The starting design was a 114-residue nanobody directed at a DUF6876 domain-containing protein from Aetokthonos hydrillicola.

Target sequence: MSGAQEKKLKGMKMKLSDKASNLLLELRNFTGSETLFYIPPFKTFNYTEGVRYLAQEAGAYWLIQLIAGFQKDKRLKAKWEILLDFQLWKLTVNEDKTAVLCCEDGNYNVILSHKIEYTNFPLSEIELFCENQVLLLPTEH

Starting nanobody: QVQLVESGGGLVQAEGSLRLSCLVSGDFPSLKLMGWYRQAPGKQREFVARILGENSITYADSVRGRFTISKDNSKKTLYLQMGSLQPEDTAVYYCRLVLLADYWGQGTQVTVSS

Residues are numbered sequentially along each chain, not by an antibody scheme. The nanobody's CDR3 lay along the target strand carrying Glu125 to Glu127. CDR1 reached the target's Arg28 and C-terminal His141, CDR2 met its Phe86 and Phe129, and framework residues rested against its Asn107 and Tyr108. All structures and effects on binding described here were computed, not measured.

Each round mutated the nanobody and compared the result with the reference, the best design up to that point. The contact partners named for a nanobody residue always belong to the target.

## Round 1: Position 100

Lysine went in place of Leu100, a CDR3 residue that packed against the target's Leu27 and Ile126 and shared a backbone hydrogen bond with Glu127. Predicted affinity fell sharply, and no reliable binding mode emerged. A charge is probably costly among these hydrophobic side chains.

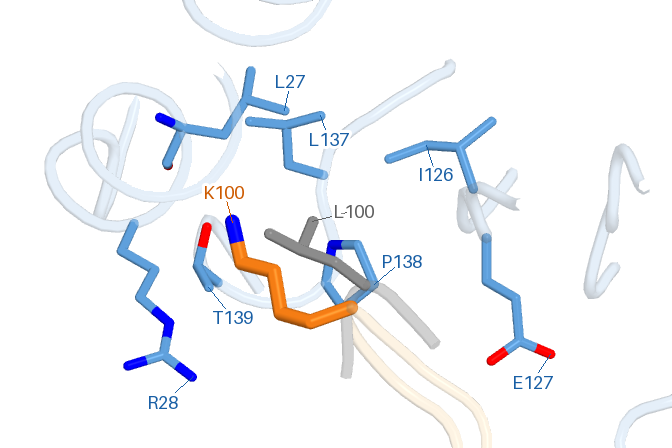
Lysine in place of Leu100, overlaid on the reference pose near Leu27 and Ile126, with the old side chain gray, the new one orange and target residues blue. Only one of the repeated predictions is pictured each time, with dashes for its possible hydrogen bonds; the text follows the consensus of the predictions, so the two can differ.

## Round 2: Positions 29, 52, 99 and 100

The variant had valine in place of Pro29, threonine in place of Leu52, tyrosine in place of Leu99 and asparagine in place of Leu100. Pro29 had touched the target's Arg28 and Thr139, and Leu52 its Phe86, Phe129 and His141. Leu99 only grazed the surface, beside the well-packed Leu100. The set was predicted to destabilize the complex greatly, leaving the nanobody's placement uncertain. Making two packing leucines polar may have contributed.

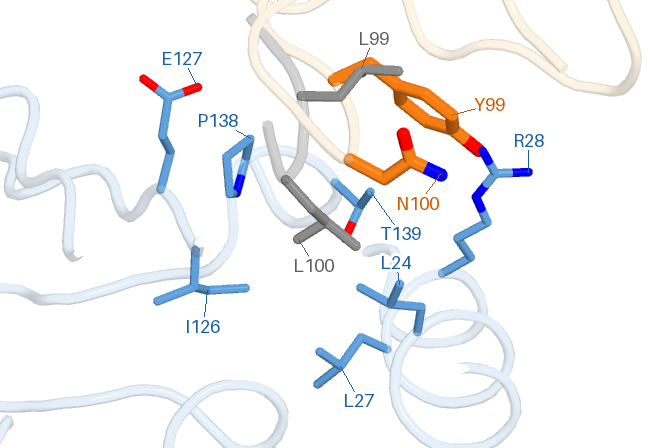
Asn100 and Tyr99 overlaid on the reference pose near the target's Leu27, Ile126 and Pro138.

## Round 3: Position 50

In CDR2, tyrosine went in place of Arg50, which hydrogen-bonded to the target's Asn107. Predicted affinity dropped steeply, with no dependable pose to inspect. A rigid ring may fit poorly where the flexible arginine lay.

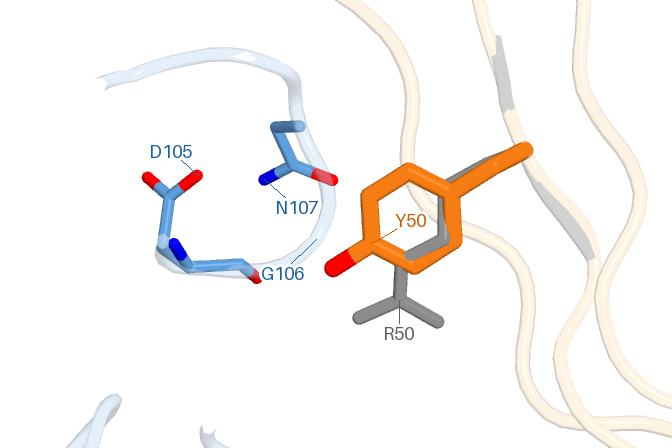
Tyr50 overlaid on the reference pose beside the target's Gly106 and Asn107.

## Round 4: Position 52

Phenylalanine in place of Leu52 enlarged the CDR2 side chain facing the target's Phe86, Phe129 and His141. This was predicted to destabilize the complex severely. The ring kept all three partners and added Glu131, so the contacts do not explain the loss, though crowding is possible.

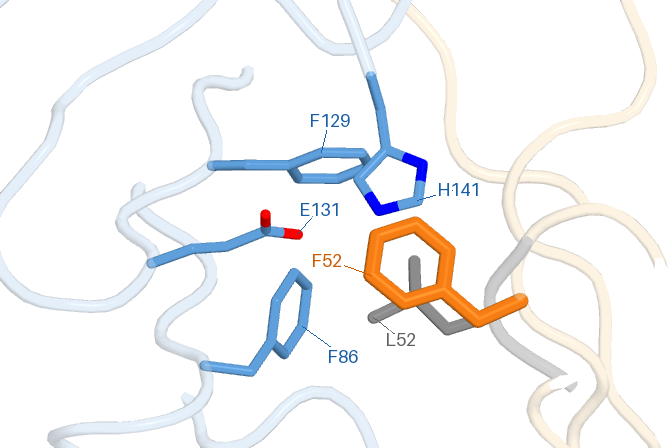
Phe52 with the target's Phe86, Phe129, Glu131 and His141.

## Round 5: Positions 50, 53, 96 and 100

This round put glutamine in place of Arg50, aspartate in place of Gly53, isoleucine in place of Arg96 and valine in place of Leu100. Gly53 had merely brushed the target's His141, while Arg96 in CDR3 formed a salt bridge with Glu104 and packed on Tyr108. Arg50 and Leu100 held their original contacts. Predicted affinity fell a long way, and the docking became uncertain. Losing both arginines while shortening Leu100 offered several possible causes.

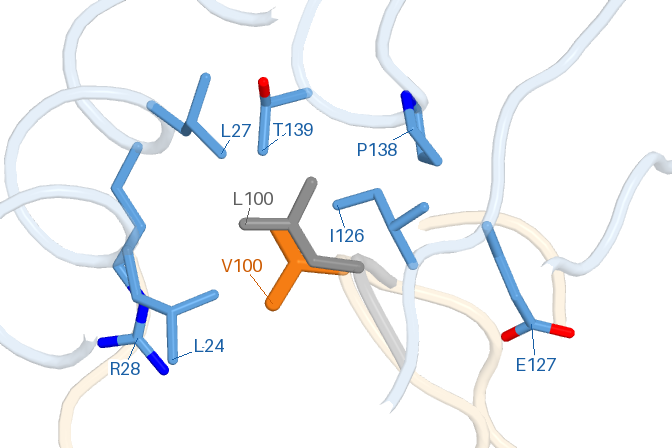
Val100 overlaid on the reference pose near the target's Leu27 and Ile126.

## Round 6: Position 101

Leucine went in place of Ala101, a CDR3 residue resting on the target's Glu125. Predicted affinity rose, and the variant became the reference. Leu101 kept that contact and reached the target's helical Leu24. Neighboring Leu100 gained Arg28 and Leu137, although Asp102 lost a backbone hydrogen bond to Glu127. The larger side chain probably improved hydrophobic packing between CDR3 and the helix.

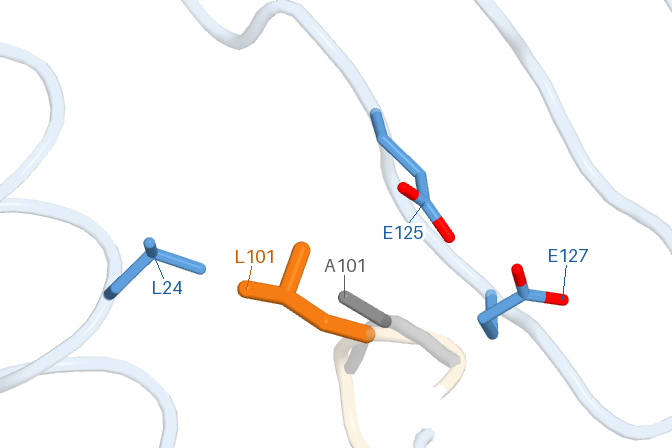
Leu101 with the target's Leu24, Glu125 and Glu127.

## Round 7: CDR1 and position 100

CDR1 received tyrosine in place of Asp27, leucine in place of Phe28 and asparagine in place of Lys32, and CDR3 phenylalanine in place of Leu100. Asp27 had formed a salt bridge with the target's Arg28, which Phe28 only skimmed, and Lys32 hydrogen-bonded to the backbone of His141. Leu100 now sat in a pocket of Leu24, Leu27, Arg28, Ile126, Leu137 and Thr139. The combination was predicted to destabilize the complex strongly and gave no trustworthy pose. The ring may have overfilled that pocket.

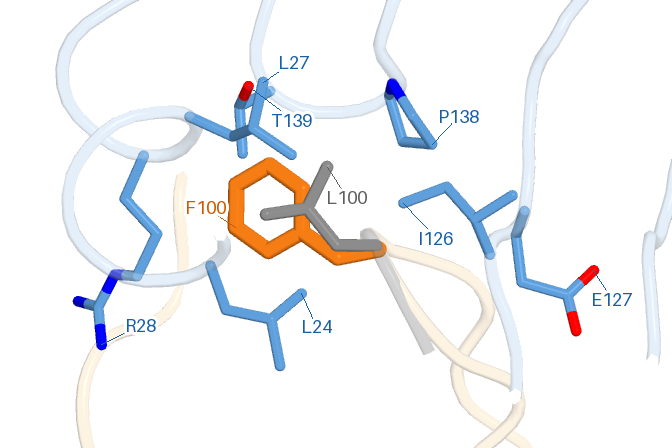
Phe100 overlaid on the reference pose near the target's Leu24, Leu27 and Ile126.

## Round 8: Positions 33, 96, 98 and 100

The mutations were glutamine in place of Leu33, asparagine in place of Arg96, tyrosine in place of Val98 and glutamine in place of Leu100. Leu33 had packed on the target's Phe86 and Phe129, and Val98 on Leu88 and Glu127. Arg96 paired with Glu104, and Leu100 filled its pocket. A large fall in predicted affinity followed, without a settled pose. Polar groups at hydrophobic contacts were a plausible cause.

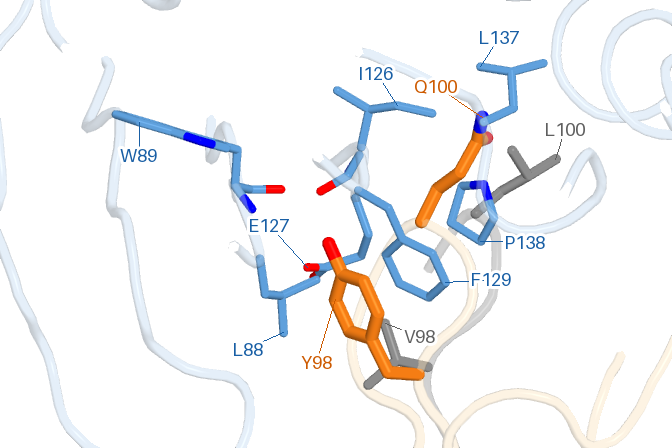
Gln100 and Tyr98 overlaid on the reference pose near the target's Leu88, Ile126 and Glu127.

## Round 9: Position 32

Threonine went in place of Lys32, which packed on the target's His141 and hydrogen-bonded to its backbone. Predicted affinity was essentially unchanged, so the reference stayed. Thr32 touched Phe129, Pro138 and His141 and bonded to the backbone of Pro138, apparently trading one set of interactions for an equivalent one.

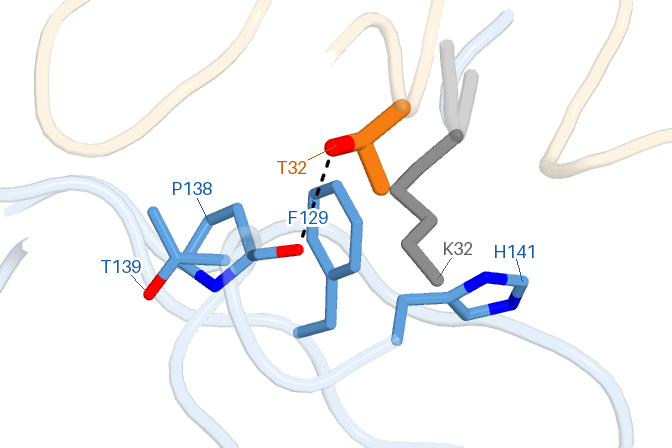
Thr32 with the target's Phe129, Pro138 and His141.

## Round 10: Positions 27, 33, 100 and 101

Serine in place of Asp27 and histidine in place of Leu33 accompanied lysine in place of Leu100 and isoleucine in place of Leu101. The old residues had contacted, respectively, the target's Arg28, its two phenylalanines, the pocket, and Leu24 with Glu125. Predicted affinity plunged, and the nanobody had no well-defined position. Lys100 may have sufficed, given round 1.

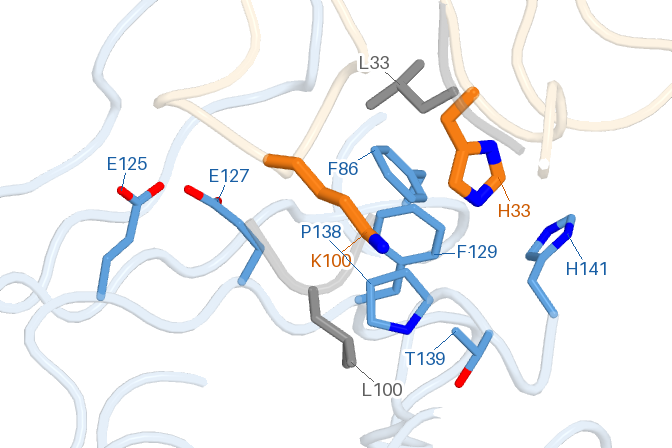
Lys100 and His33 overlaid on the reference pose near the target's Phe86, Glu127 and Phe129.

## Round 11: Positions 31, 32, 99 and 102

The variant carried glutamine in place of Leu31, glycine in place of Lys32, aspartate in place of Leu99 and glutamate in place of Asp102. Leu31 had no steady partner, Lys32 held the target's His141, and Leu99 grazed Glu127 and Pro138. Asp102 formed a salt bridge with Lys90. Together the mutations were predicted to stabilize the complex, and all four entered the reference.

Gln31 took over packing and hydrogen bonding with His141, while Gly32 hardly touched the target. Asp99 paired with the target's Arg28, which Asp27 released, and Leu33 lost Phe129. Glu102 kept the bridge to Lys90 despite three nearby target glutamates. The rearranged polar contacts may have suited the surface better, but no single mutation could be credited.

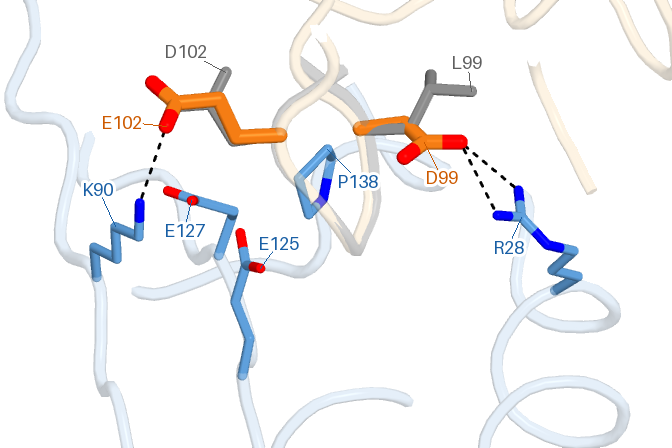
Glu102 and Asp99 with the target's Arg28, Lys90, Glu125 and Glu127.

## Round 12: Position 99

Tyrosine went in place of Asp99, the salt-bridge partner of the target's Arg28. Predicted affinity fell. Tyr99 packed on Pro138 and Thr139, and Asp27 resumed its bridge to Arg28, but Leu100 lost Leu137. This suggested that Arg28 was better met from position 99, or that the ring disturbed the neighboring pocket.

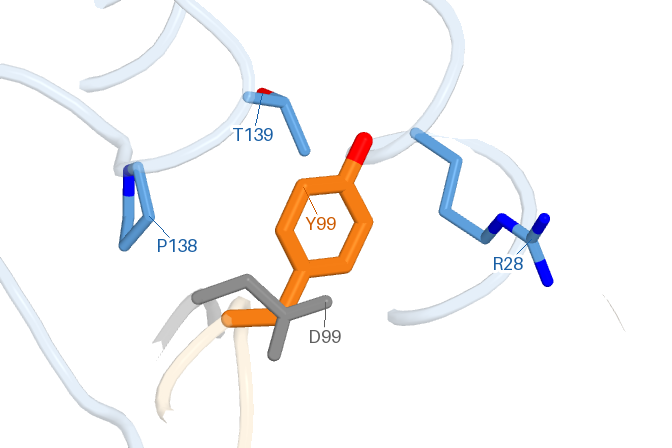
Tyr99 with the target's Arg28, Pro138 and Thr139.

## Round 13: Positions 33, 50, 52 and 96

This round placed tyrosine in place of Leu33, histidine in place of Arg50, methionine in place of Leu52 and tyrosine in place of Arg96. Both leucines had packed on the target's Phe86, and the arginines engaged Asn107 and Glu104. The changes were predicted to destabilize the complex greatly. The nanobody adopted a different pose, with Tyr33 on the target's Gln65, Met52 on Trp62, and no steady partner for His50 or Tyr96. The altered face presumably no longer matched the original site.

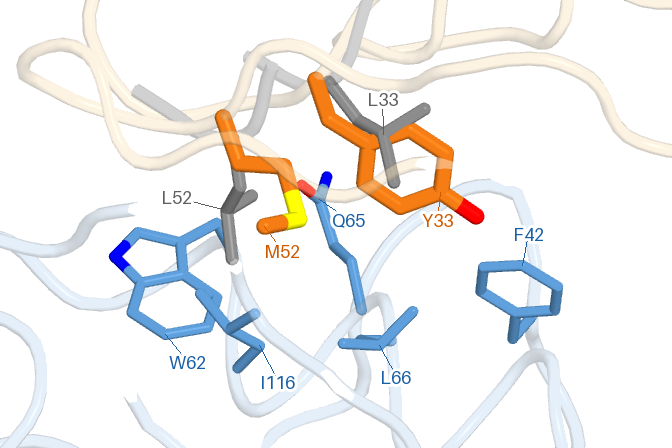
Met52 and Tyr33 near the target's Trp62 and Gln65, with the reference laid onto the variant's pose.

## Round 14: Positions 52, 53, 96 and 102

Isoleucine in place of Leu52 and alanine in place of Gly53 altered CDR2 near the target's His141. Glutamine in place of Arg96 and tryptophan in place of Glu102 changed the partners of its Glu104 and Lys90. Predicted affinity fell heavily, with no convincing pose. Removing two salt bridges at once may have been responsible.

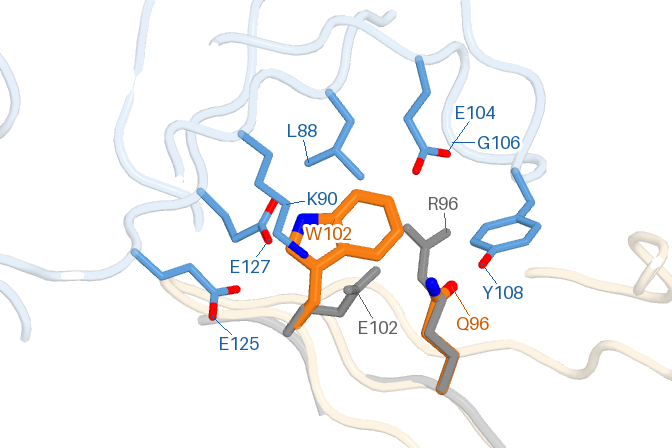
Trp102 and Gln96 overlaid on the reference pose near the target's Lys90 and Glu104.

## Round 15: Positions 50, 98, 99 and 102

The mutations were glutamate in place of Arg50, isoleucine in place of Val98, asparagine in place of Asp99 and arginine in place of Glu102. The old residues had engaged the target's Asn107, Leu88, Arg28 and Lys90, respectively. The set was predicted to destabilize the complex severely, and no pose could be trusted. Two reversed charges and one neutralized charge probably upset the electrostatic match.

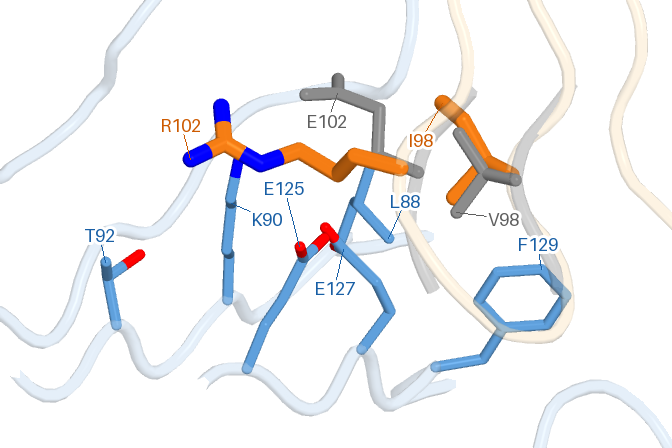
Arg102 and Ile98 overlaid on the reference pose near the target's Leu88, Lys90 and Glu127.

## Round 16: Positions 32, 52, 96 and 101

The variant had serine in place of Gly32, proline in place of Leu52, glutamine in place of Arg96 and arginine in place of Leu101. Gly32 had brushed the target's Phe129, Leu52 lay on its aromatic patch, Arg96 paired with Glu104, and Leu101 touched Glu125. Predicted affinity dropped far below the reference, leaving the arrangement unresolved. Proline may have distorted CDR2, compounding the lost salt bridge.

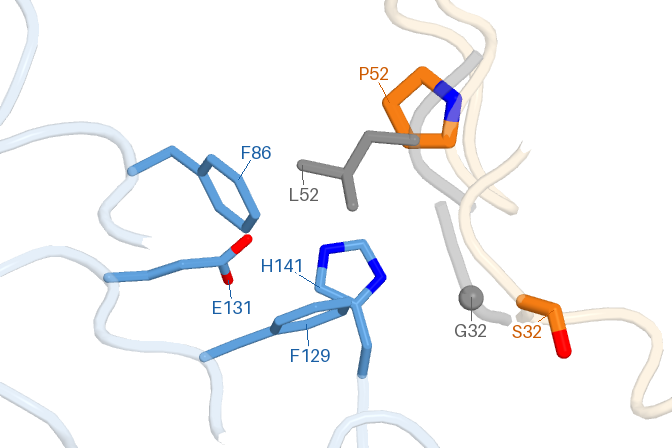
Pro52 and Ser32 overlaid on the reference pose near the target's Phe86, Phe129 and His141.

## Round 17: Positions 33, 50, 52 and 98

Methionine went in place of Leu33, threonine in place of Arg50, isoleucine in place of Leu52 and isoleucine in place of Val98. Leu33 had touched the target's Phe86 and Gly106, Arg50 its Asn107, Leu52 the aromatic patch, and Val98 Leu88 and Glu127. Predicted affinity fell, though the nanobody stayed at its site. Met33 kept both partners, Thr50 lost the hydrogen bond, and Phe129 passed from position 52 to Ile98. The largely conservative changes probably preserved the fit while loosening CDR2.

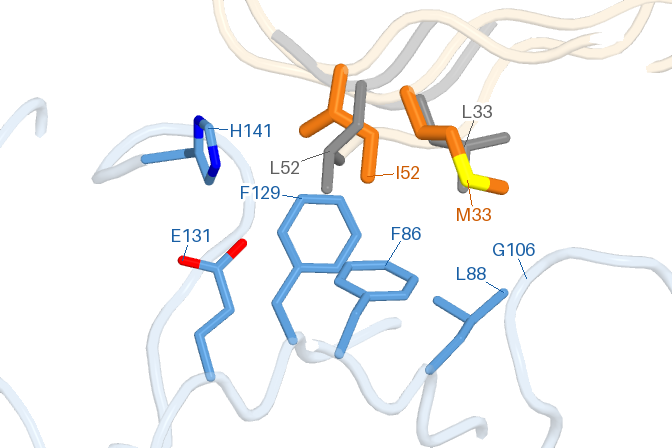
Ile52 and Met33 with the target's Phe86, Gly106, Phe129 and His141.

## The design and its target

The best design came from round 11 and combined Gln31, Gly32, Asp99, Leu101 and Glu102. Its predicted affinity was far above the start, and its interface was modelled with confidence.

Final nanobody: QVQLVESGGGLVQAEGSLRLSCLVSGDFPSQGLMGWYRQAPGKQREFVARILGENSITYADSVRGRFTISKDNSKKTLYLQMGSLQPEDTAVYYCRLVDLLEYWGQGTQVTVSS

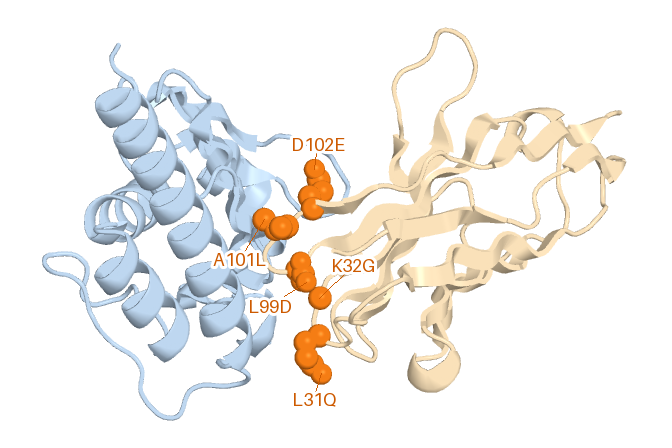
The final complex, with the target pale blue, the nanobody pale orange and side chains differing from the start as orange spheres.

The predictions favored leucine at nanobody position 100, in the pocket around the target's Leu27 and Ile126, and leucine over alanine at 101. Every variant replacing Leu100 fared much worse, although only lysine was tested alone. They also favored aliphatic side chains at 33, 52 and 98 against the target's Phe86, Phe129 and Leu88.

Around this core, the favored design offered Asp99 to the target's Arg28, Glu102 to Lys90, Arg96 to Glu104, Arg50 to Asn107 and Gln31 to His141, while framework residues covered Tyr108. Position 32 was tolerant, and the evidence for 31, 33, 96, 98 and 102 came only from combined mutations. The predictions argued against a charge at 100, against the aromatic rings tried at 50, 52 and 99, and against removing several polar partners at once.